Engineer: The target is a miraculin-like protein from Solanoideae: MKRLLLLISLAHLVLSFPSSCSSAATTPNQLLQVVRDINGDIVKSNARYFLMSSVRGVDGFGGVRRGPTINGAGNANFVCPFQVVQSPRDLDRGMPVIFKPKAGKQVEITESTDVNIEFYLDNPTAKCNNTVWEVEGFPGHYYPMFLSTNGKAGNPSELATWFQIKKADSSSYKLVFCPFGGSLLCNDIGIQVVDEQRRLAASADHPFNFVFIKDPYIGINSII

The starting minibinder is: SLREKLESLGIDPEKVKLLGLFFASNAELVKDEPIPEGYAAVYFEYEGKKYRILVREEDVYKRQ

Computed backbone of the complex, before any changes:
Amino acid sequence: MKRLLLLISLAHLVLSFPSSCSSAATTPNQLLQVVRDINGDIVKSNARYFLMSSVRGVDGFGGVRRGPTINGAGNANFVCPFQVVQSPRDLDRGMPVIFKPKAGKQVEITESTDVNIEFYLDNPTAKCNNTVWEVEGFPGHYYPMFLSTNGKAGNPSELATWFQIKKADSSSYKLVFCPFGGSLLCNDIGIQVVDEQRRLAASADHPFNFVFIKDPYIGINSII
Amino acid sequence: SLREKLESLGIDPEKVKLLGLFFASNAELVKDEPIPEGYAAVYFEYEGKKYRILVREEDVYKRQ
């Protein structure tokens, strides 16, 4: 019952995205377009958002969360930092993130501008308090370039921690890794399945198109 | 700069897909041609082909 309601909500979200996103995309200012959540509200710095797959009908798709490192024998390794993964459970919205623009005073999040990404921890334990997204071991790895949470926010000279949000289609967004700033040598973040984990990575096998769901979510699907 | 280097090779830097970046200090992780001290190897894909170029490390950190 709860899963069925969530599936209907997700399908409704995909099929009935607010036209307000289209309105923002048609502004005369071609340099900057605001990013909108599933209610059509502007995504803002220091607010929290789940990143939920926009693709209907893919079994096991959920939201983005942290996941433990899995060793080559398939055992979970609870050594920090955790990886950035997509939940295999479509009822799991994942963990919310905060976007921190390189321009530190910016409140409204826009497409194609540099942001750090950080998981929100309501009550971080002593086990792992690493939350800032990075491309793991960058520089020093070849594609696919996996994401982990061992980053450090707020350093404009850092190569591994800068991402941009771009439209994937009329109703969904994608993340892009842009270590050199601007549109130079960017690469889309997708899903690479490794040891039964759905890891986020640049140059991955599968695209990751998603919608923003504000934490806490108050929308039409919450009424039902 | 990295942008200028790519443009000088006739490559549109906004149409390339970054595949990897290695400094001389981590060149042992890549079984490929050596990376001279003070240089980085940039791996990218452009128009369906994969490339490797050498750039100075300082050019990696210059904002474009």

How does it sit?

Analyst: Every structure and outcome here is computed, with no experimental confirmation. The binder has 64 residues, so higher numbers belong to the target. Its first strand lies against target residues 138 to 143, with Leu18 and Leu21 reaching Phe138 and Phe180. Its first helix covers Leu184 and Leu185, and its second meets Leu159. This is our first reference, the design to beat.

Engineer: Binder Leu2 touches Phe180, Leu184 and Leu185. Leu21 touches Phe138, Pro139 and Phe180 and pairs backbones with Gly140. Would L2M with L21P leave predicted binding unaffected?

Analyst: No, predicted binding drops sharply, and no reliable pose emerges. Proline lacks an amide hydrogen and probably disrupts the strand, though L2M may contribute.

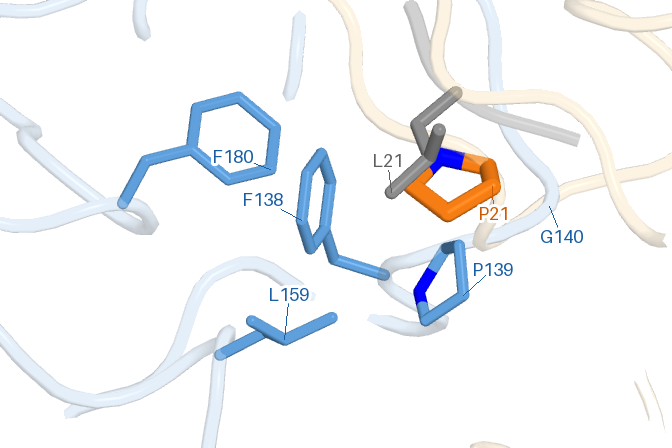
L21P overlaid on the earlier pose near Phe138 and Gly140, with old side chain gray, new orange and target residues blue. The close-ups each come from a single predicted structure, whose polar contacts are dashed; the text goes by what most predictions agree on, which may be fewer bonds.

Engineer: Binder loop residue Glu14 touches Ser183, and Lys50, in the third strand, touches Tyr143. Do E14Q and K50W tighten or loosen the modelled complex?

Analyst: They loosen it. Gln14 only grazes Ser183, while Trp50 still meets Tyr143. The diminished loop contact or the altered charges could be responsible.

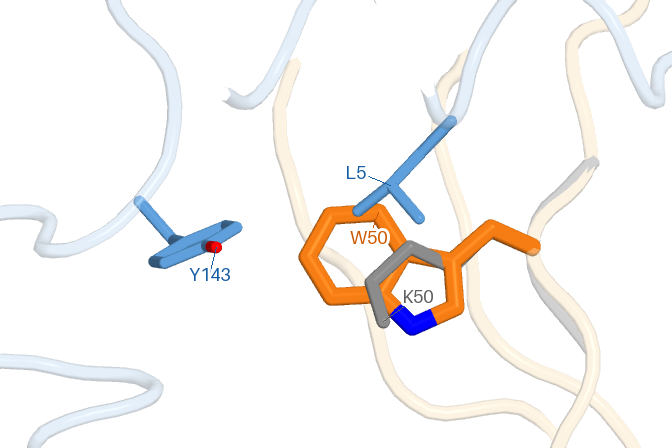
K50W near target Leu5 and Tyr143, with the old binder overlaid on the new pose.

Engineer: Binder Leu19 rests against Tyr143 and pairs with its backbone. Arg63 hydrogen-bonds to Pro156's backbone, near the like-charged Lys102. My colleague expects poorer binding from L19I with R63D. Your opinion?

Analyst: Predicted binding is comparable, so the reference stays. Ile19 keeps both interactions, as suits a similar hydrophobic residue. Asp63 meets Leu184, and Gln64 gains Ser157, Pro179 and Phe180, perhaps offsetting the lost bond.

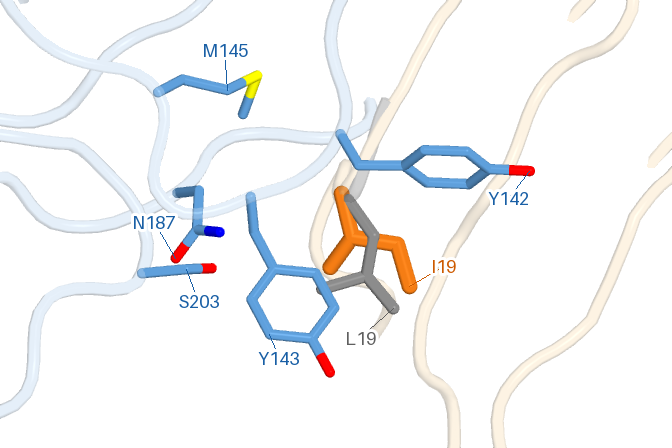
L19I near target Tyr142, Tyr143 and Met145.

Engineer: Binder loop residue Val16 touches Leu185, and helical Tyr61 touches Leu159. True or false: V16K with Y61W boosts predicted affinity.

Analyst: False; it falls steeply, leaving the binder's placement uncertain. A charge beside Leu185 is plausibly costly, but so might tryptophan's bulk be.

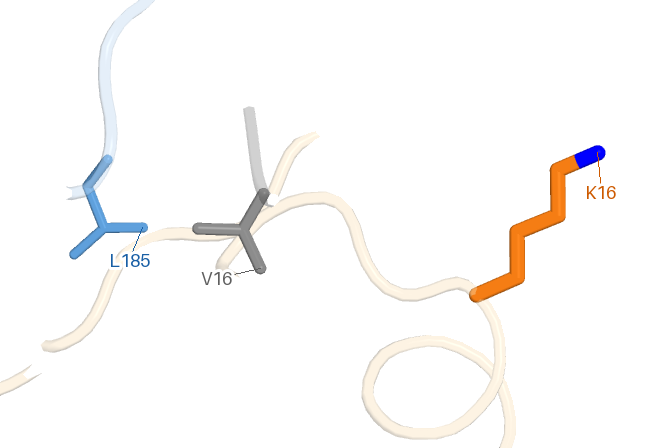
V16K overlaid on the earlier pose beside target Leu185.

Engineer: Binder Leu19 pairs with Tyr143, and Phe22 lies across Gly140, His141 and Tyr142. Is predicted binding unaffected by L19V with F22E?

Analyst: No, it drops greatly, with no dependable pose. Trading an aromatic ring for a charge probably sacrifices packing, and the shorter valine may add to the loss.

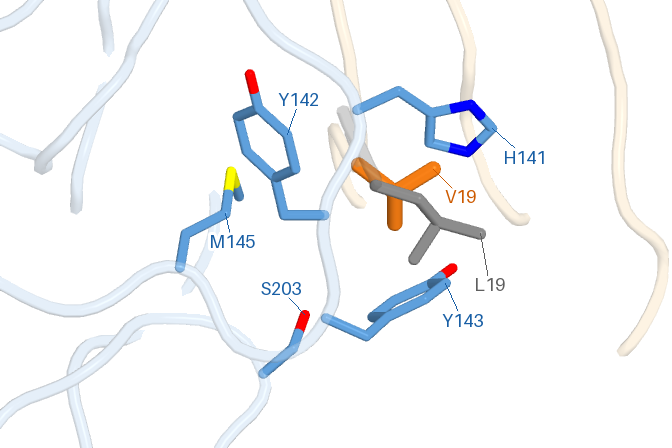
L19V near target His141, Tyr142 and Tyr143.

Engineer: In the binder's strands, Lys17 touches Asn187 and Phe44 touches Leu185. Do K17R and F44Y tighten or loosen the modelled complex?

Analyst: They loosen it. Arg17 adds a hydrogen bond to Ser203, but Tyr44 hardly reaches Leu185, and binder Pro13 loses its backbone bond to that leucine. Those losses seem to outweigh the gain.

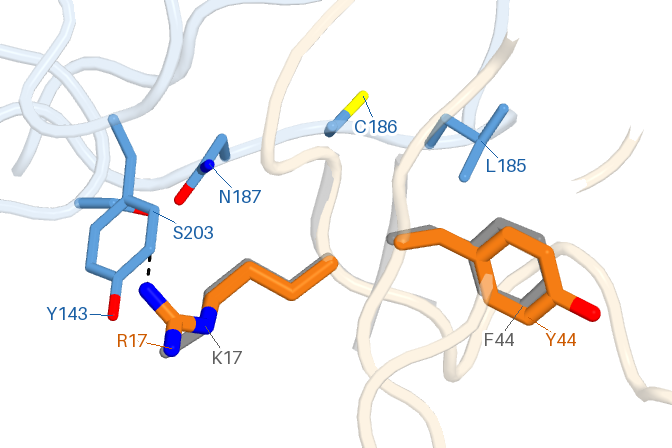
K17R and F44Y near target Leu185, Asn187 and Ser203.

Engineer: Binder Leu18 nestles among Phe138, Met145, Pro179, Phe180 and Leu185, and its backbone bonds to Asn187. Phe44 also meets Leu185. Does L18F with F44L bind more poorly, as my colleague thinks?

Analyst: Yes, predicted binding is far weaker. Phe18 loses Met145 and the Asn187 bond, Leu44 only brushes Leu185, and binder Pro13, Glu14 and Lys50 lose contacts. Redistributing bulk may unseat the binder.

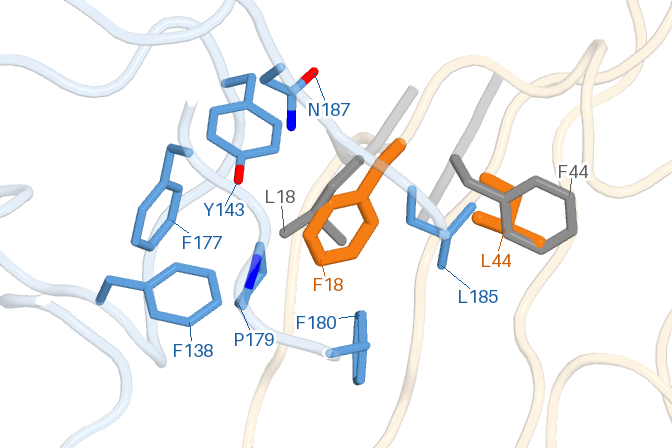
L18F and F44L near target Phe138, Phe180 and Leu185.

Engineer: Binder Leu18 and Leu21 share Phe138 and Phe180. True or false: L18Q with L21I raises predicted affinity.

Analyst: False; it plunges, and no convincing pose remains. Polar glutamine probably suits this hydrophobic patch poorly, and isoleucine's branching may also interfere.

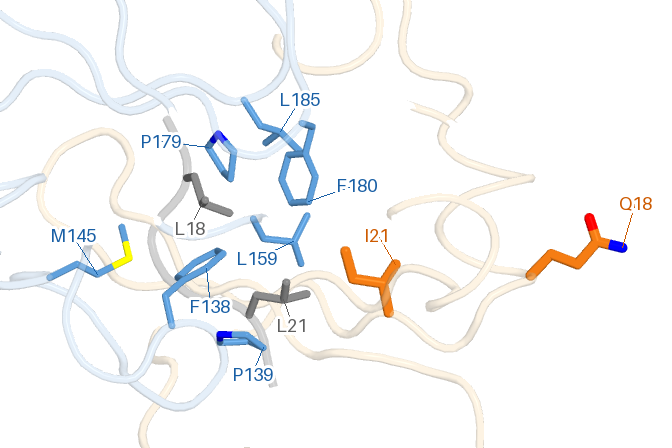
L18Q and L21I overlaid on the earlier pose near target Phe138 and Phe180.

Engineer: Binder Lys17 leans on Asn187, and Arg63 bonds to Pro156. Would K17M with R63K leave binding unaffected?

Analyst: No, predicted binding falls sharply, without a trustworthy pose. The old contacts don't readily explain so large a loss.

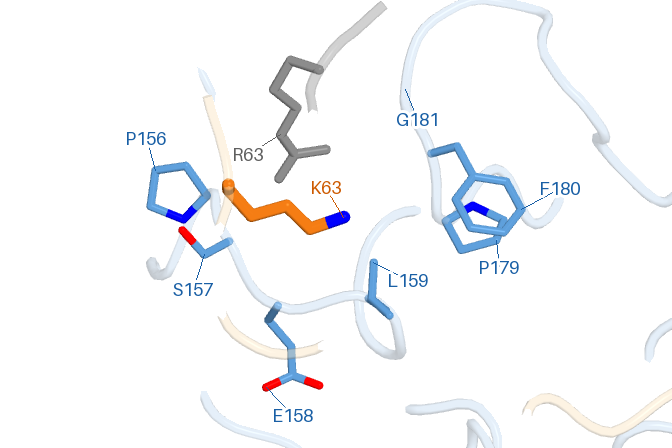
R63K overlaid on the earlier pose near target Pro156, Leu159 and Phe180.

Engineer: Binder Leu2 covers Phe180, Leu184 and Leu185, and Leu19 meets Tyr143. Do L2E and L19N tighten or loosen the modelled complex?

Analyst: They loosen it greatly, and the binder cannot be placed reliably. Both mutations put polar groups against nonpolar surfaces, a likely penalty.

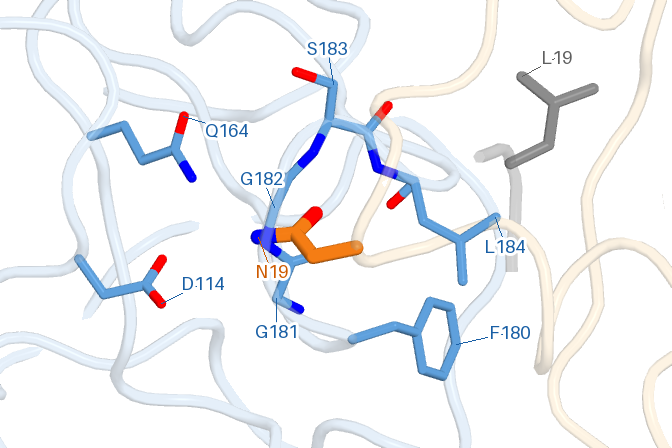
L19N overlaid on the earlier pose, with target Asp114, Phe180 and Leu184 drawn.

Engineer: Binder loop residue Asn26 grazes Pro139 and Gly140, and terminal Gln64 touches Leu184. My colleague expects N26Q with Q64E to bind more poorly. Do you agree?

Analyst: No, it is predicted to bind more strongly, and both mutations enter the reference. Gln26 hydrogen-bonds to Pro139's backbone, probably thanks to its extra reach. Glu64 keeps Leu184 and pairs backbones with Phe180, which Arg63 now touches too. Either mutation could supply the gain.

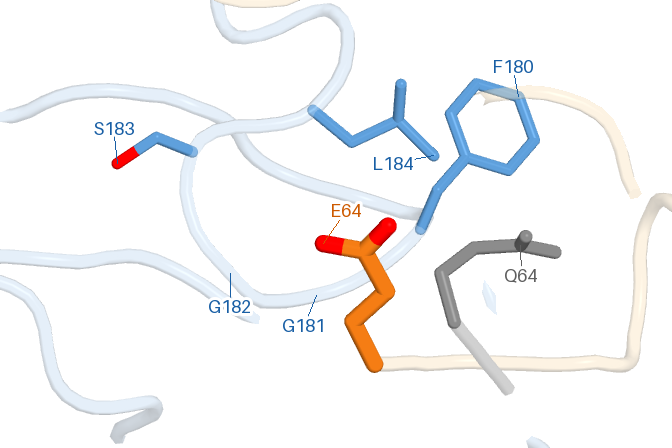
Q64E near target Phe180, Gly181 and Leu184.

Engineer: Binder Glu14 touches Ser183, and Leu18 sits among Phe138, Pro179, Phe180 and Leu185. True or false: E14Q with L18F boosts predicted affinity over this reference.

Analyst: False; it drops heavily. Phe18 adds Tyr143 contact, but Gln14 disengages, binder Leu6 and Pro13 lose interactions with Leu185, and Leu19 loses its Tyr143 packing. Both Phe18 variants fare badly, suggesting crowding, though neither isolates that mutation.

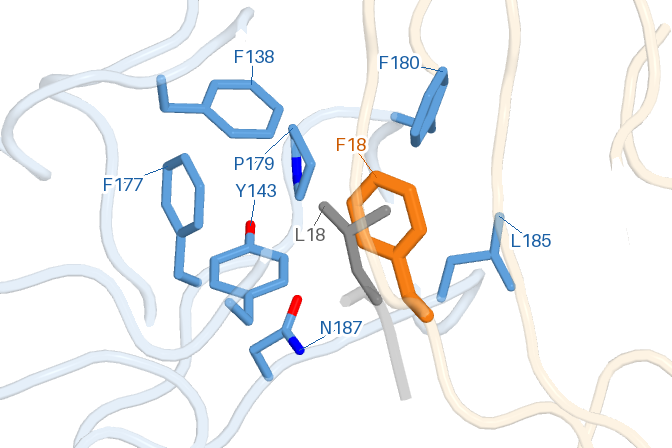
L18F near target Phe138, Tyr143 and Leu185.

Engineer: Binder Phe22 spans Gly140 to Tyr142, and Glu64 holds Phe180 and Leu184. Is binding unaffected by F22D with E64R?

Analyst: No, predicted binding drops. Asp22 hydrogen-bonds to His141 but loses Gly140 and Tyr142, Arg64 makes no lasting contact, and Leu19 loses its backbone bond to Tyr143. The new polar contact apparently cannot cover those losses.

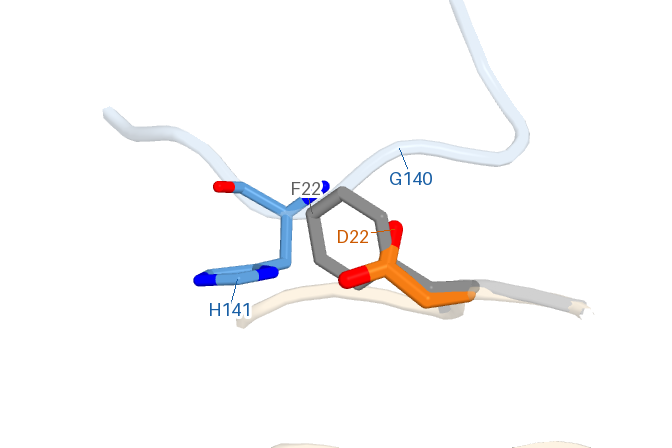
F22D near target Gly140 and His141, with the old binder overlaid on the new pose.

Engineer: In the binder's helices, Leu6 touches Leu185, and Val60 touches Leu159 and Phe180. Do L6Y and V60Y tighten or loosen the modelled complex?

Analyst: They loosen it severely, leaving no credible pose. One or both tyrosines may be too large for these sites.

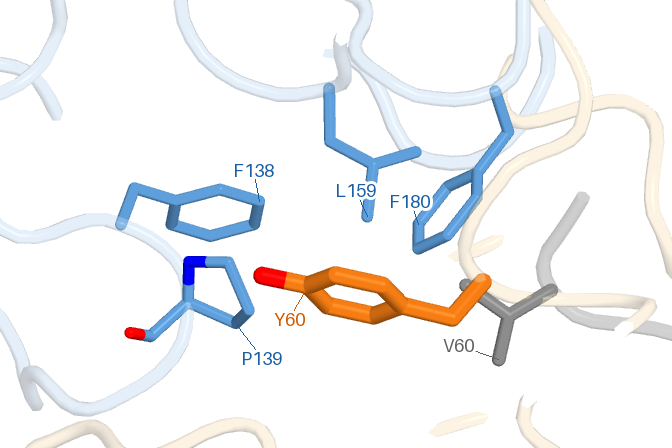
V60Y overlaid on the earlier pose near target Leu159 and Phe180.

Engineer: Binder Val16 rests on Leu185, and Tyr61 on Leu159. My colleague thinks V16T with Y61L binds more poorly than the reference. Your view?

Analyst: No, predicted binding strengthens, and this becomes the reference. Thr16 still touches Leu185 and now hydrogen-bonds to its backbone, while Pro13's bond there disappears. Binder Val42 reaches Leu185, and Leu18 and Arg63 bond to the backbones of Cys186 and Cys178, respectively. Leu61 only skims Leu159. Threonine plausibly helps by adding a hydroxyl within valine's shape, but Y61L may share the credit.

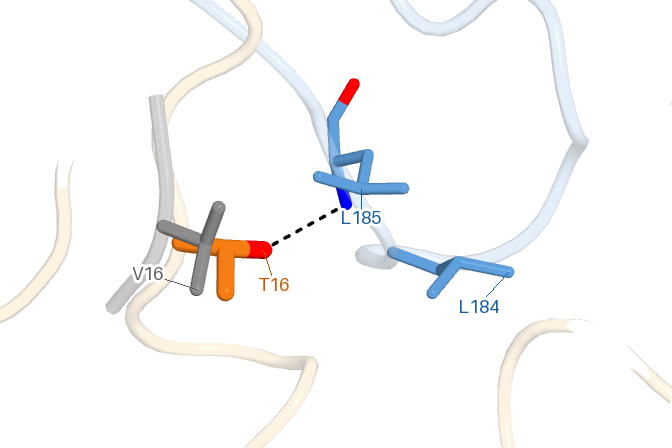
V16T beside target Leu184 and Leu185.

Engineer: Which design is best overall?

Analyst: The one carrying V16T, N26Q, Y61L and Q64E, with a confidently modelled interface and far better predicted binding than the start: SLREKLESLGIDPEKTKLLGLFFASQAELVKDEPIPEGYAAVYFEYEGKKYRILVREEDVLKRE

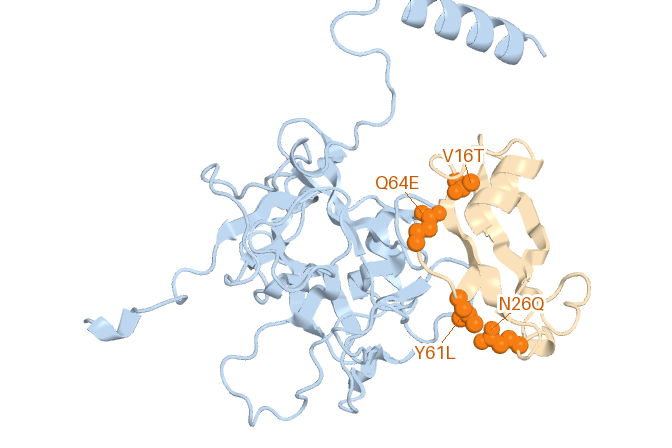
The final complex, target pale blue and binder pale orange, with V16T, N26Q, Y61L and Q64E as orange spheres.

Engineer: What does this target want from a binder?

Analyst: The mutations come in pairs, so individual preferences are inferred. The predictions favor a hydrophobic binder strand pairing with the target's backbone: leucines at 18 and 21 against Phe138 and Phe180, leucine or isoleucine at 19 against Tyr143, and an aromatic ring at 22. Binder Leu2, Leu6 and Phe44 surround Leu185, and a compact Val60 meets Phe180.

Around that core, they favor hydrogen bonds to the target's backbone, from Thr16, Gln26, Arg63 and the main chain of Glu64. In the final model, Arg63 also forms a salt bridge with Asp114. They disfavor proline in the strand, charges or amides replacing core hydrophobic residues, and larger rings at binder positions 6, 18 and 60.